# Substitutions in an antibody Fv against a HicA family toxin

Target, a type II toxin-antitoxin system HicA family toxin from the Patescibacteria group: MGGYFRNWQDKNIIKFLEENNFTHISTHGDDCIYYNKELNTTVKVTSPQKSTPVRTMLNIVRCSGISRKEWLKFRNKGFKQS

Starting Fv: VH: QVQLQESGPGLVKPSETLSLTCTVSGGSISSSGYFWGWIRQPPGKGLEWIGSITYRGRTQYNPSLKSRVTISVDTSKNQFSLKMNSMTAADTAVYYCARIKVRGSWDGYLPPSRYIDYWGQGTLVTVSS VL: QSALTQPPSVSGAPGQRVAISCTGSSANIGEGNSVHWYQQLPRTAPKLLIYGNSNRPSGVPDRFSGSQSGTSASLVITGLQPEDEADYFCQSSDAFSYYLVFGTGTKVTVL

Modelled complex:
């Protein structure tokens, strides 16, 4: 179900990525590129974006190399510390 | 260039714990973009992924085995290990260690590929009373 | 977790073409989620044959080719040689858990 990935803001996504050792490496227009060295994974985040489309959010999860379970744990704690 | 070699006992009694170690040579276990994994193959049957670990200790486990599997890494020895509790005859298999390469797109457009670029030789583990 | 489905066996005469299918679901094949192939010669460890749907590592002959469409992939061997007699496994990952998922395996017999 994609319902758990509704209402993600760019700031929520970025906070999760930074807590999981992603760093910002470049920006191309509205697209901010984040990289995790350990996993060798890259995520594109559109910013500003107050409401990320669910399909985009699912693609962010797939690209991150961080499991759906960890993403949802962060959401369930109100987008705060994982 | 990179070589992986399994070591450990070939015979395990039922209910006991299997302990295997994989030694990596010709490369560093501390390389980014790799998982270090365990795969098994019962005689005459297919391949089953057991689990994987990064050099920083991030683990992933097959859900069907997770309750009895622990994978660990020792970067100072360039090794990673498998422990599997409560062995039964159904666990008789050749056990392989493997290097799993992670390849994402540089722009974050495609999900990462995860595939095995080097396999160990394999070690037969028999569970017998 | 579900295995990817492969035919149990295929066969061909030397010089002929064989194809091996690998069927999954949207959770593990397609939309950027790629398929990899391994060759396992008798009594040996598997070796990487194709990665990222269609790329051959150095040393793999060009008679081996891979493709992916929808939720399926295919390995094609042209100019079949006696040494190609082996088991072939496809592999992908689960899209959200990243578990490795292997195919059921296909035995190629050279007649």
């Amino acid at each position: 179900m994609g319902g758990y990935f509704r209402n993600w803001q760019d700031k929520n996504i970025i906070k999760f990525l930074e807590e999981n050792n992603f760093t910002h490496i470049s920006t191309h227009g509205d697209d901010c590129i984040y990289y995790n060295k350990e996993l060798n994974t890259t995520v594109k985040v559109t910013s500003p974006q107050k409401s990320t489309p669910v399909r985009t959010m699912l693609n962010i999860v797939r690209c991150s190399g961080i499991s759906r379970k960890e993403w949802l744990k962060f959401r369930n704690k109100g987008f705060k510390q994982s | 260039q990179v070589q992986l070699q399994e070591s450990g006992p070939g015979l395990v009694k039922p209910s006991e714990t299997l302990s295997l170690t994989c030694t990596v040579s010709g490369g560093s276990i501390s390389s980014s973009g790799y998982f270090w994994g365990w795969i098994r193959q019962p005689p005459g049957k297919g391949l089953e992924w057991i689990g994987s670990i990064t050099y920083r200790g991030r683990t992933q486990y097959n859900p069907s085995l997770k309750s009895r599997v622990t994978i660990s890494v020792d970067t100072s020895k360039n090794q990673f290990s498998l422990k599997m509790n409560s062995m039964t005859a159904a666990d008789t298999a050749v056990y392989y260690c493997a290097r799993i390469k992670v390849r994402g797109s540089w722009d974050g457009y495609l999900p990462p590929s995860r595939y095995i670029d080097y396999w160990g030789q394999g070690t037969l583990v028999t569970v017998s009373s | 977790q579900s295995a990817l489905t492969q035919p149990p066996s295929v066969s061909g005469a030397p010089g002929q073409r064989v194809a091996i299918s690998c069927t999954g679901s949207s959770a593990n094949i397609g939309e950027g989620n790629s398929v990899h192939w391994y060759q396992q010669l008798p009594r040996t460890a598997p070796k990487l044959l194709i990665y990222g749907n269609s790329n051959r590592p150095s040393g793999v002959p060009d008679r081996f080719s891979g493709s992916q469409s929808g939720t399926s992939a295919s390995l094609v061997i042209t100019g079949l040689q006696p040494e190609d007699e082996a088991d072939y496994f496809c592999q992908s990952s689960d899209a959200f858990s990243y578990y490795l998922v292997f195919g059921t395996g296909t035995k190629v017999t050279v007649l």

Binder residues carry H: (heavy chain) or L: (light chain), and target residues have no prefix. Numbering runs sequentially along each chain, not by an antibody scheme.

At the start, CDR-H1 and CDR-H2 meet the target loop from Lys37 to Leu39. CDR-H3 follows the strand from Asn40 to Lys44 and reaches the helix bearing Arg62 and Cys63. The light chain covers that helix and the stretch from Gly65 to Arg68.

All structures and binding outcomes here are computed predictions, not measurements. Each candidate is compared with the parent sequence, the best design so far.

## L:glycine 30 to glutamine, L:asparagine 33 to aspartate

Neither original CDR-L1 residue has a steady target contact. The pair is predicted to be neutral and is not kept. The new side chains also find no lasting partner, which probably explains the tolerance, although H:Arg114 loses its hydrogen bond to the Gly65 backbone.

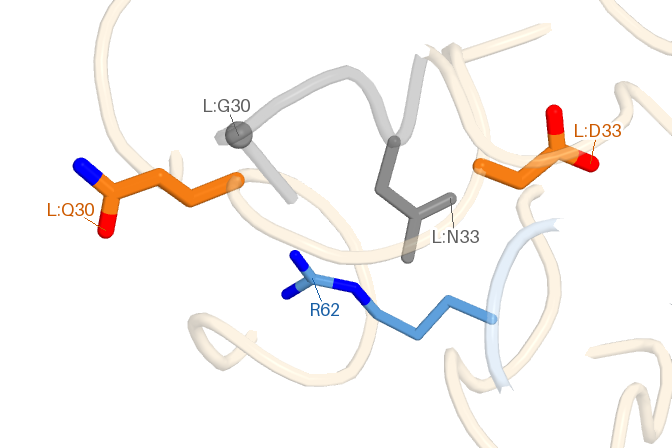
L:glycine 30 to glutamine and L:asparagine 33 to aspartate, with old side chains gray, new ones orange and target Arg62 blue. Dashes in these pictures mark polar contacts in a single prediction; some don't hold up in repeat predictions, and the text doesn't count them.

## H:tyrosine 109 to histidine, H:proline 112 to glutamate

In CDR-H3, H:Tyr109 rests against Lys44, and H:Pro112 against Thr41 and Cys63. Predicted affinity falls sharply, and the parent sequence stays. The candidate cannot be placed reliably, so its contacts are unknown. Replacing a rigid, packed proline with a charge may disturb the loop, but the histidine could also contribute.

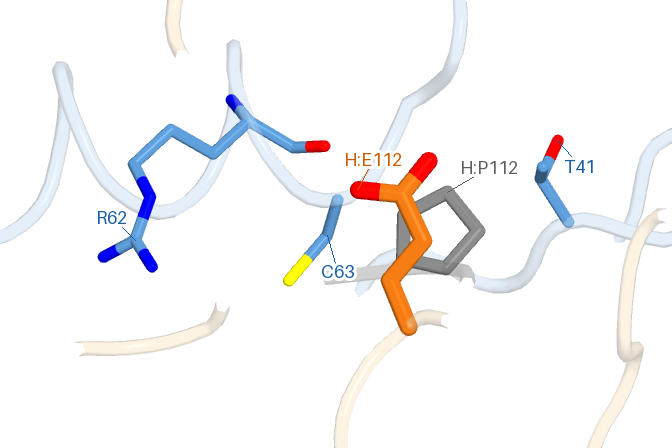
H:proline 112 to glutamate, overlaid on the parent pose beside Thr41, Arg62 and Cys63.

## H:glycine 33 to asparagine, L:glycine 30 to valine

H:Gly33 in CDR-H1 hydrogen-bonds to Glu38, backbone to backbone, while L:Gly30 has no regular partner. This candidate is a far poorer predicted binder and is dropped. No dependable complex emerges. Glycine permits backbone angles that other residues resist, so either loop may have lost a useful shape.

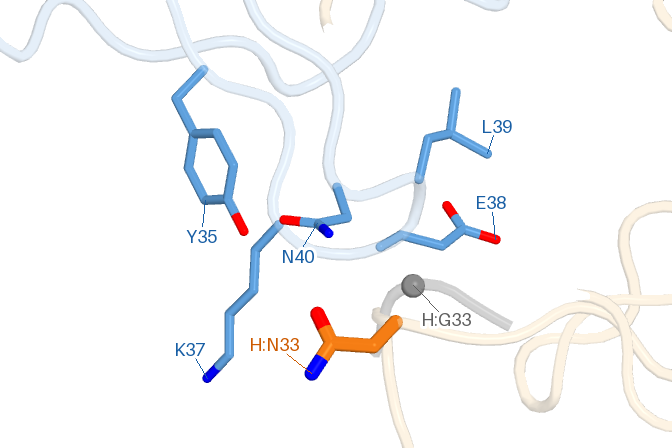
H:glycine 33 to asparagine, overlaid on the parent pose near Lys37, Glu38 and Leu39.

## L:glutamate 31 to leucine, L:asparagine 33 to arginine

L:Glu31 makes a backbone hydrogen bond to Arg62, and L:Asn33 has no stable contact. The predicted effect is strongly negative, so neither substitution is kept. The binding geometry is uncertain, but removing an acid and adding a base plausibly makes CDR-L1 a worse neighbour for positively charged Arg62.

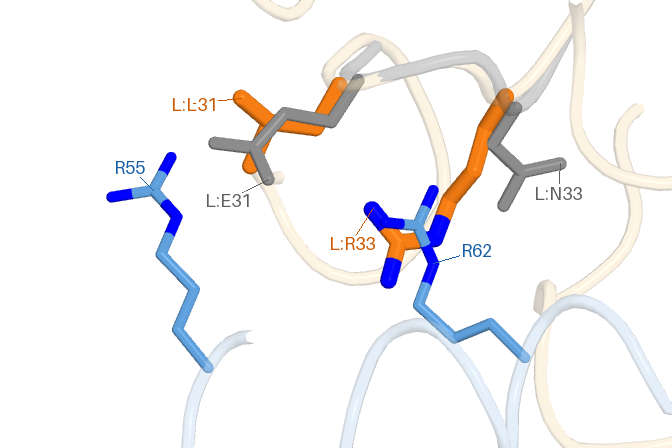
L:glutamate 31 to leucine and L:asparagine 33 to arginine, overlaid on the parent pose with Arg55 and Arg62.

## H:glycine 108 to arginine

H:Gly108 in CDR-H3 grazes Thr42, Val43, Lys44, Asn59 and Cys63. The substitution is predicted to be deleterious, and glycine stays. Arginine only brushes Cys63, and L:Phe96 loses its packing against Val61. A long cation may be unable to settle so near Lys44.

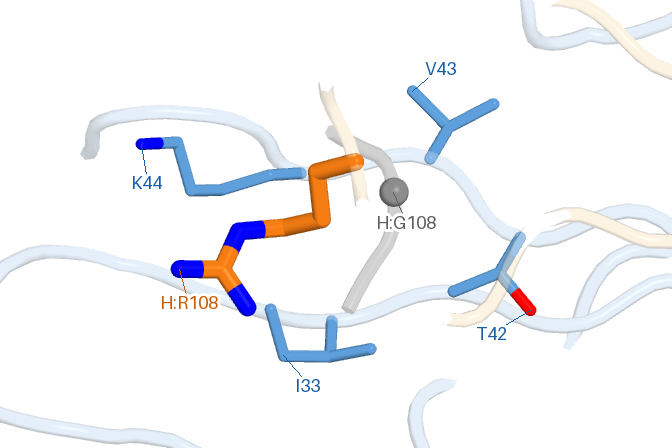
H:glycine 108 to arginine, with Ile33, Thr42, Val43 and Lys44.

## H:glycine 108 to isoleucine, L:alanine 95 to tryptophan

H:Gly108 lies loosely over the strand, and L:Ala95 in CDR-L3 just reaches Arg62. The candidate is predicted to bind worse and is set aside. Isoleucine meets Lys44, and tryptophan covers Leu58 and Arg62. However, L:Phe96 loses its packing with Val61 and Arg62, and L:Tyr98 its hydrogen bond to the Val61 backbone. The bulky tryptophan may be displacing its neighbours.

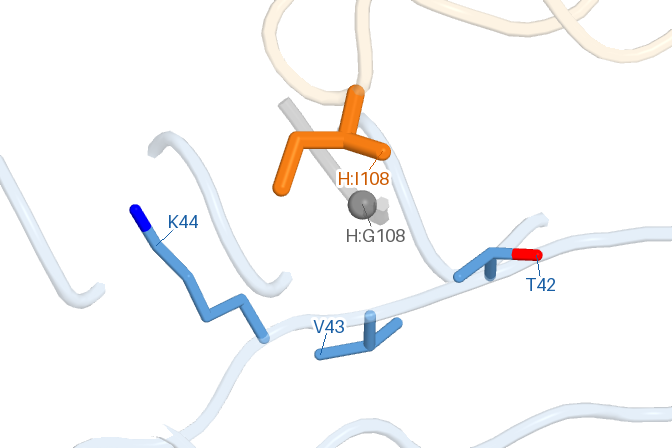
H:glycine 108 to isoleucine, with Thr42, Val43 and Lys44.

## H:glycine 108 to proline, L:glutamate 31 to aspartate

H:Gly108 has only glancing contacts, while L:Glu31 has its backbone hydrogen bond to Arg62. Predicted affinity is about unchanged, and the parent sequence stands. Proline leans on Lys44, aspartate adds a salt bridge to the backbone bond, and H:Tyr109 reaches Asn59. Losses may offset these gains: H:Arg114 releases Gly65, and L:Tyr98 stops packing against Arg62.

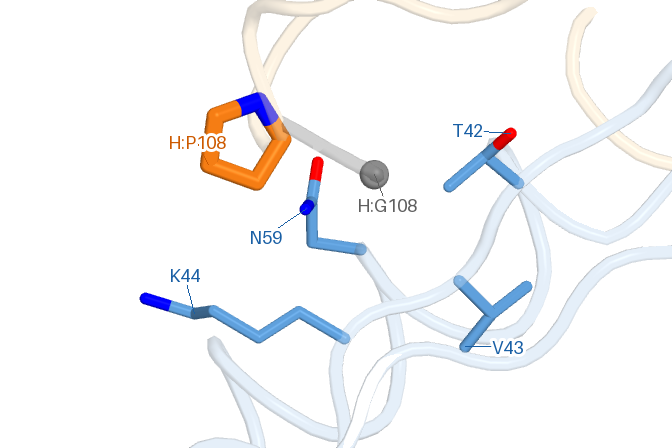
H:glycine 108 to proline, with Thr42, Val43, Lys44 and Asn59.

## H:glycine 104 to arginine

H:Gly104 in CDR-H3 makes faint contact with Asn40. Predicted affinity rises, and this candidate becomes the parent sequence. Arginine lies against Tyr35, Asn40 and Thr41 and hydrogen-bonds to Asn40 and Thr42. Its long stem and hydrogen-donating tip probably suit this polar, uncharged strand surface. H:Val102 gains packing with Asn40 and H:Tyr109 a backbone bond to Asn59, while H:Gly33 and H:Arg114 lose their hydrogen bonds.

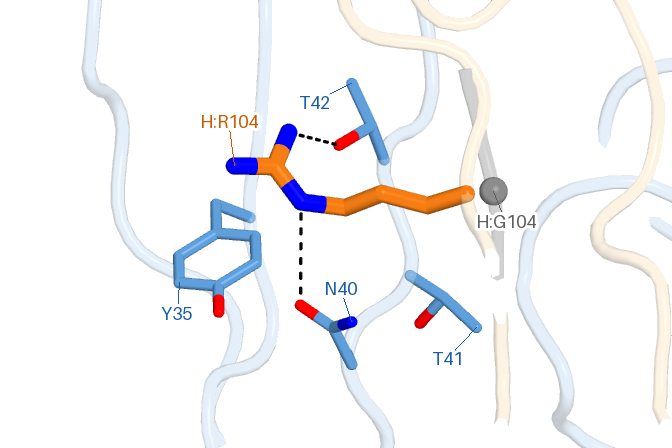
H:glycine 104 to arginine, with Tyr35, Asn40, Thr41 and Thr42.

## H:proline 111 to threonine, L:glycine 30 to aspartate

H:Pro111 in CDR-H3 sits against Arg62, which L:Gly30 only skims. The predicted effect is negative, and the pair is discarded. Threonine hydrogen-bonds to Arg62 and aspartate forms a salt bridge with it, but the backbone bonds from L:Glu31 to Arg62 and H:Tyr109 to Asn59 disappear. The new polar contacts may not repay the loss of proline's rigidity.

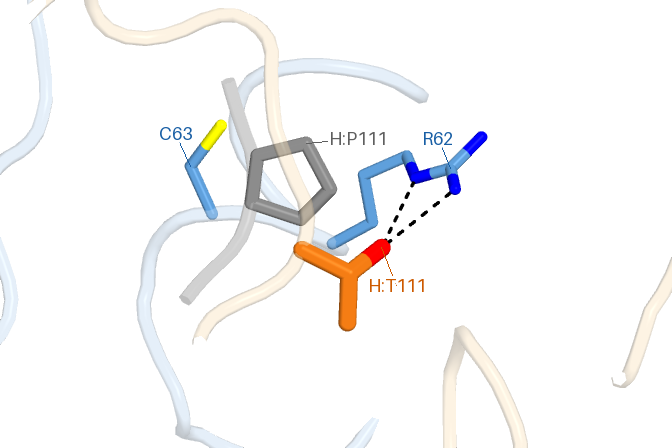
H:proline 111 to threonine, with Arg62 and Cys63.

## H:serine 32 to glycine, L:serine 97 to glutamate

H:Ser32 in CDR-H1 rests on Lys37, and L:Ser97 in CDR-L3 lightly touches Ser67. This is a better predicted binder, and both substitutions carry forward. The new residues make only marginal contacts, but H:Gly33 regains its backbone bond with Glu38 and H:Arg58 hydrogen-bonds to Asn20. Glycine may relax CDR-H1, and glutamate may complement nearby Arg68 and Lys69. Their contributions cannot be separated.

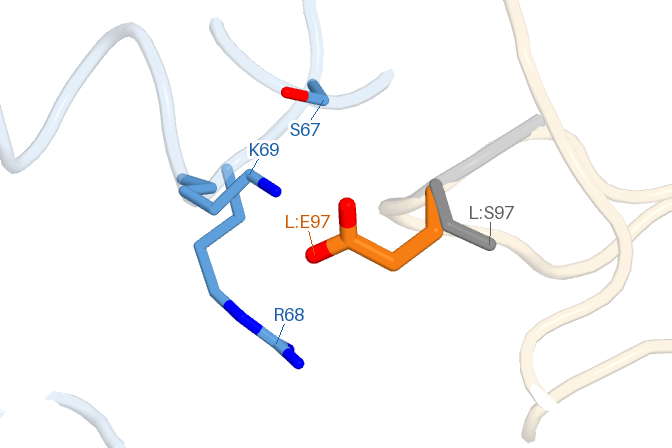
L:serine 97 to glutamate, with Ser67, Arg68 and Lys69.

## H:arginine 56 to aspartate, H:arginine 104 to lysine

H:Arg56 in CDR-H2 lies against Glu38, and H:Arg104 spans Tyr35 and Asn40 to Thr42. The candidate is predicted to bind much worse, so both arginines stay. Aspartate puts negative charge beside Glu38, and H:Thr54 loses its hold on that residue. Lysine still meets Tyr35 and Asn40 but lacks arginine's hydrogen bonds. Both repulsion and lost bonding probably contribute.

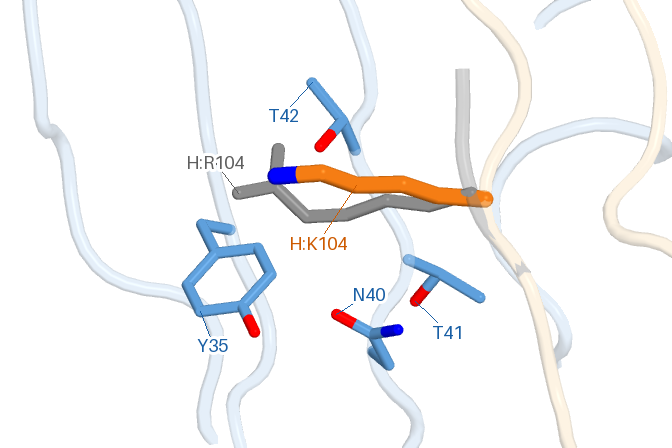
H:arginine 104 to lysine, with Tyr35, Asn40, Thr41 and Thr42.

## H:arginine 103 to tyrosine, H:aspartate 107 to alanine

In CDR-H3, H:Arg103 brushes Asn40, and H:Asp107 skims Ile33, Thr42 and Lys44. The pair is predicted to be strongly deleterious and is dropped. Neither replacement engages the target steadily. H:Val102 loses its backbone bond to Asn40, and H:Arg104 its packing with Tyr35 and Thr41, suggesting that one or both original residues support the loop's shape.

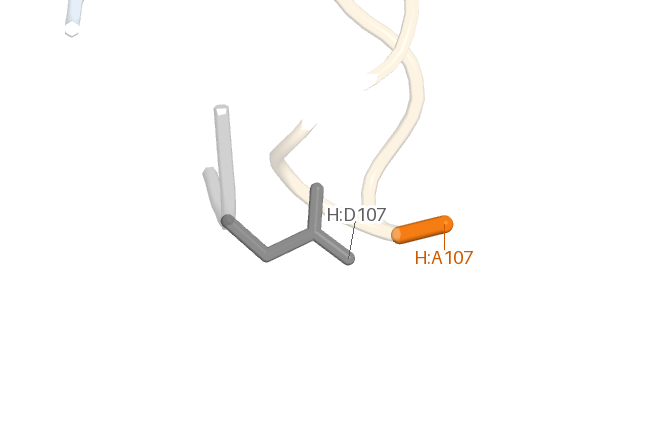
H:aspartate 107 to alanine, with the parent overlaid on the new pose and no target residue near enough to draw.

## H:glycine 108 to phenylalanine, L:tyrosine 98 to histidine

H:Gly108 still only grazes the strand and helix. L:Tyr98 in CDR-L3 hydrogen-bonds to the backbones of Val61, Arg62 and Gly65, and packs against Arg62 and Gly65 to Ser67. The predicted effect is positive, and both substitutions enter the parent sequence.

Phenylalanine covers Ile33, Thr42, Val43 and Lys44 and makes a backbone hydrogen bond to Asn59. Histidine retains only packing with Arg62 and Gly65. H:Arg58 gains a salt bridge to Glu38, while H:Arg104 gives up some strand contacts. A flat, nonpolar ring filling space over the strand is a plausible explanation, though neither substitution is tested alone.

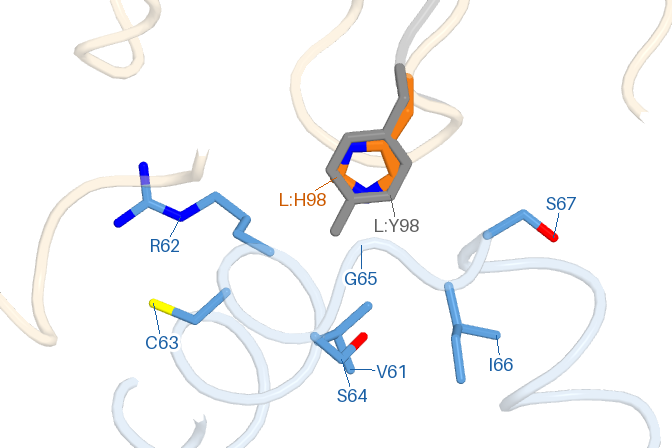
L:tyrosine 98 to histidine, with the target stretch from Val61 to Ser67.

## L:phenylalanine 96 to leucine

L:Phe96 in CDR-L3 sits against Leu58, Arg62 and Arg68, sharing a backbone hydrogen bond with Arg68. The substitution is predicted to be neutral, and phenylalanine stays. Leucine preserves these contacts and adds Val61, so this patch appears to accept a hydrophobic side chain without a ring.

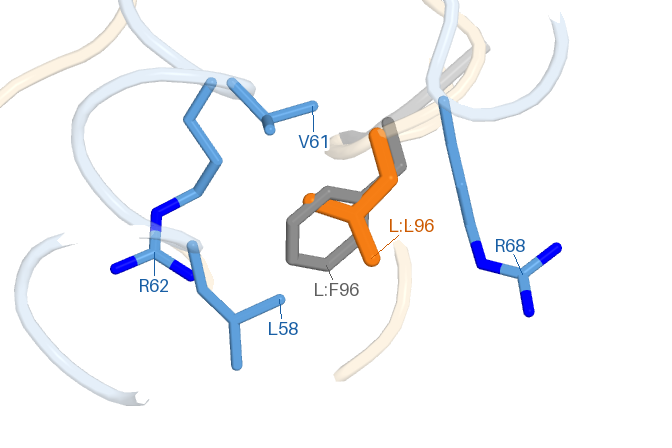
L:phenylalanine 96 to leucine, with Leu58, Val61, Arg62 and Arg68.

## H:glycine 33 to leucine, H:arginine 56 to serine

H:Gly33 now bonds to the backbones of Lys37 and Glu38, and H:Arg56 forms a salt bridge with Glu38. Predicted affinity falls, leaving the parent sequence in place. Leucine meets Asn40 but lacks the backbone bonds. Serine hydrogen-bonds to Glu38, which loses its salt bridges to H:Arg56 and H:Arg58. Poorer backbone and charge pairing likely explain the decline.

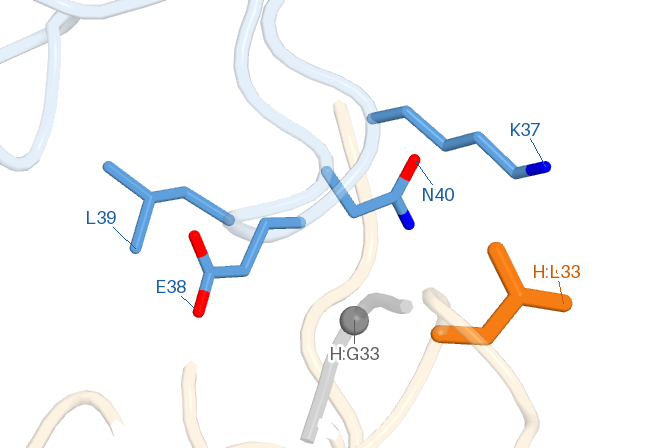
H:glycine 33 to leucine, with Lys37, Glu38, Leu39 and Asn40.

## H:valine 102 to methionine, H:phenylalanine 108 to tryptophan

H:Val102 rests on Leu39 and Asn40, and H:Phe108 covers Ile33 and Thr42 to Lys44. The candidate is a poorer predicted binder and is not kept. Methionine retains Leu39 and the backbone bond to Asn40 but loses packing with the latter. Tryptophan loses Val43, Lys44 and the bond to Asn59. Either larger side chain may exceed the available space.

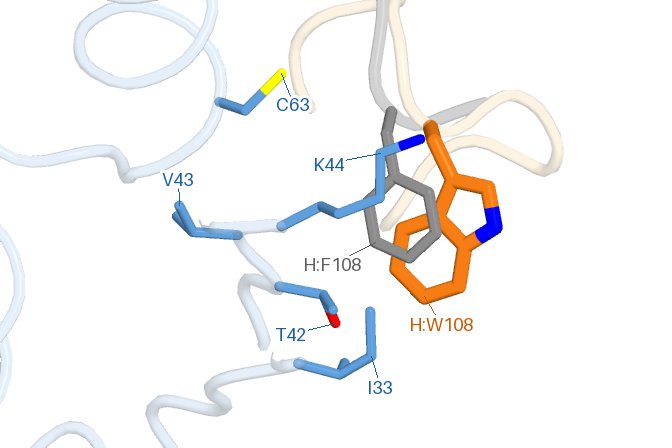
H:phenylalanine 108 to tryptophan, with Ile33, Thr42, Val43, Lys44 and Cys63.

## H:arginine 56 to tryptophan

H:Arg56 both packs and pairs its charge with Glu38. Predicted affinity falls steeply, and arginine stays. Tryptophan lies against Glu38 and Leu39, but the salt bridge is gone and H:Thr54 loses its contacts with Glu38. Aromatic packing apparently cannot replace the polar network around this acid.

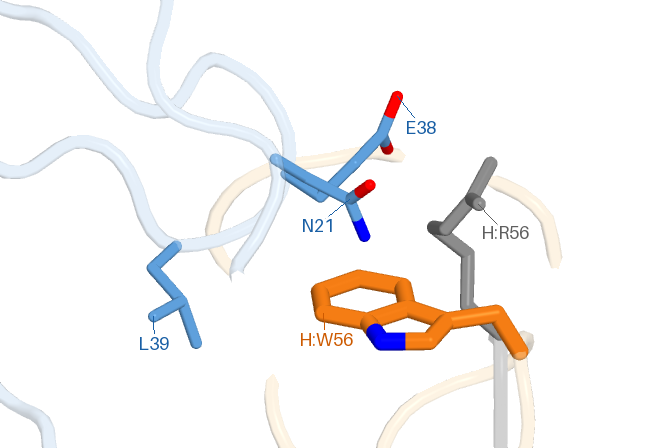
H:arginine 56 to tryptophan, with Asn21, Glu38 and Leu39.

## The resulting design

The best design combines H:serine 32 to glycine, H:glycine 104 to arginine, H:glycine 108 to phenylalanine, L:serine 97 to glutamate and L:tyrosine 98 to histidine. It is predicted to bind far better than the start, with a confidently modelled interface.

Its sequence: VH: QVQLQESGPGLVKPSETLSLTCTVSGGSISSGGYFWGWIRQPPGKGLEWIGSITYRGRTQYNPSLKSRVTISVDTSKNQFSLKMNSMTAADTAVYYCARIKVRRSWDFYLPPSRYIDYWGQGTLVTVSS VL: QSALTQPPSVSGAPGQRVAISCTGSSANIGEGNSVHWYQQLPRTAPKLLIYGNSNRPSGVPDRFSGSQSGTSASLVITGLQPEDEADYFCQSSDAFEHYLVFGTGTKVTVL

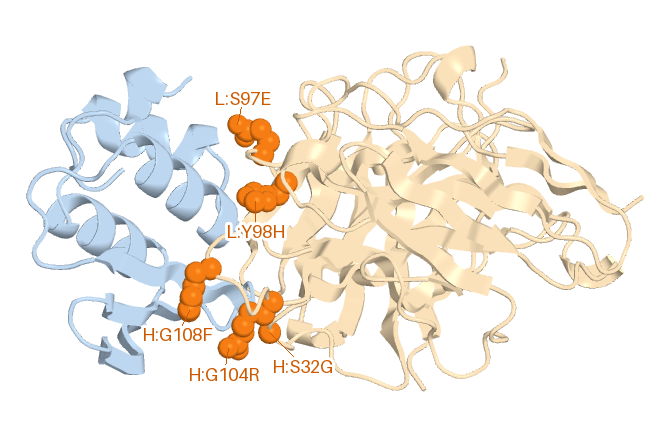
The whole final complex, with the target pale blue, the binder pale orange and the substituted side chains as orange spheres.

## What this target wants from a binder

Around Glu38, the predictions favor positive charge and hydrogen-bond donors, supplied by H:Arg56, H:Arg58 and H:Thr54. Every candidate replacing H:Arg56 or H:Gly33 is predicted to bind worse, though the glycine is never changed alone.

Along the strand, they favor arginine at H:104, the only gain traced to a single substitution. Phenylalanine appears to suit H:108, whereas candidates with arginine, isoleucine or tryptophan there fall behind their parents. Near Arg62, Arg68 and Lys69, the favored design has acidic residues at L:31 and L:97, a hydrophobic one at L:96 and histidine at L:98.

The predictions argue against an acid facing Glu38, a more positive CDR-L1, and bulk that displaces existing contacts. More tentatively, because the evidence comes from paired substitutions, they favor keeping H:Arg103, H:Asp107, H:Pro111 and H:Pro112, which may hold CDR-H3 in shape.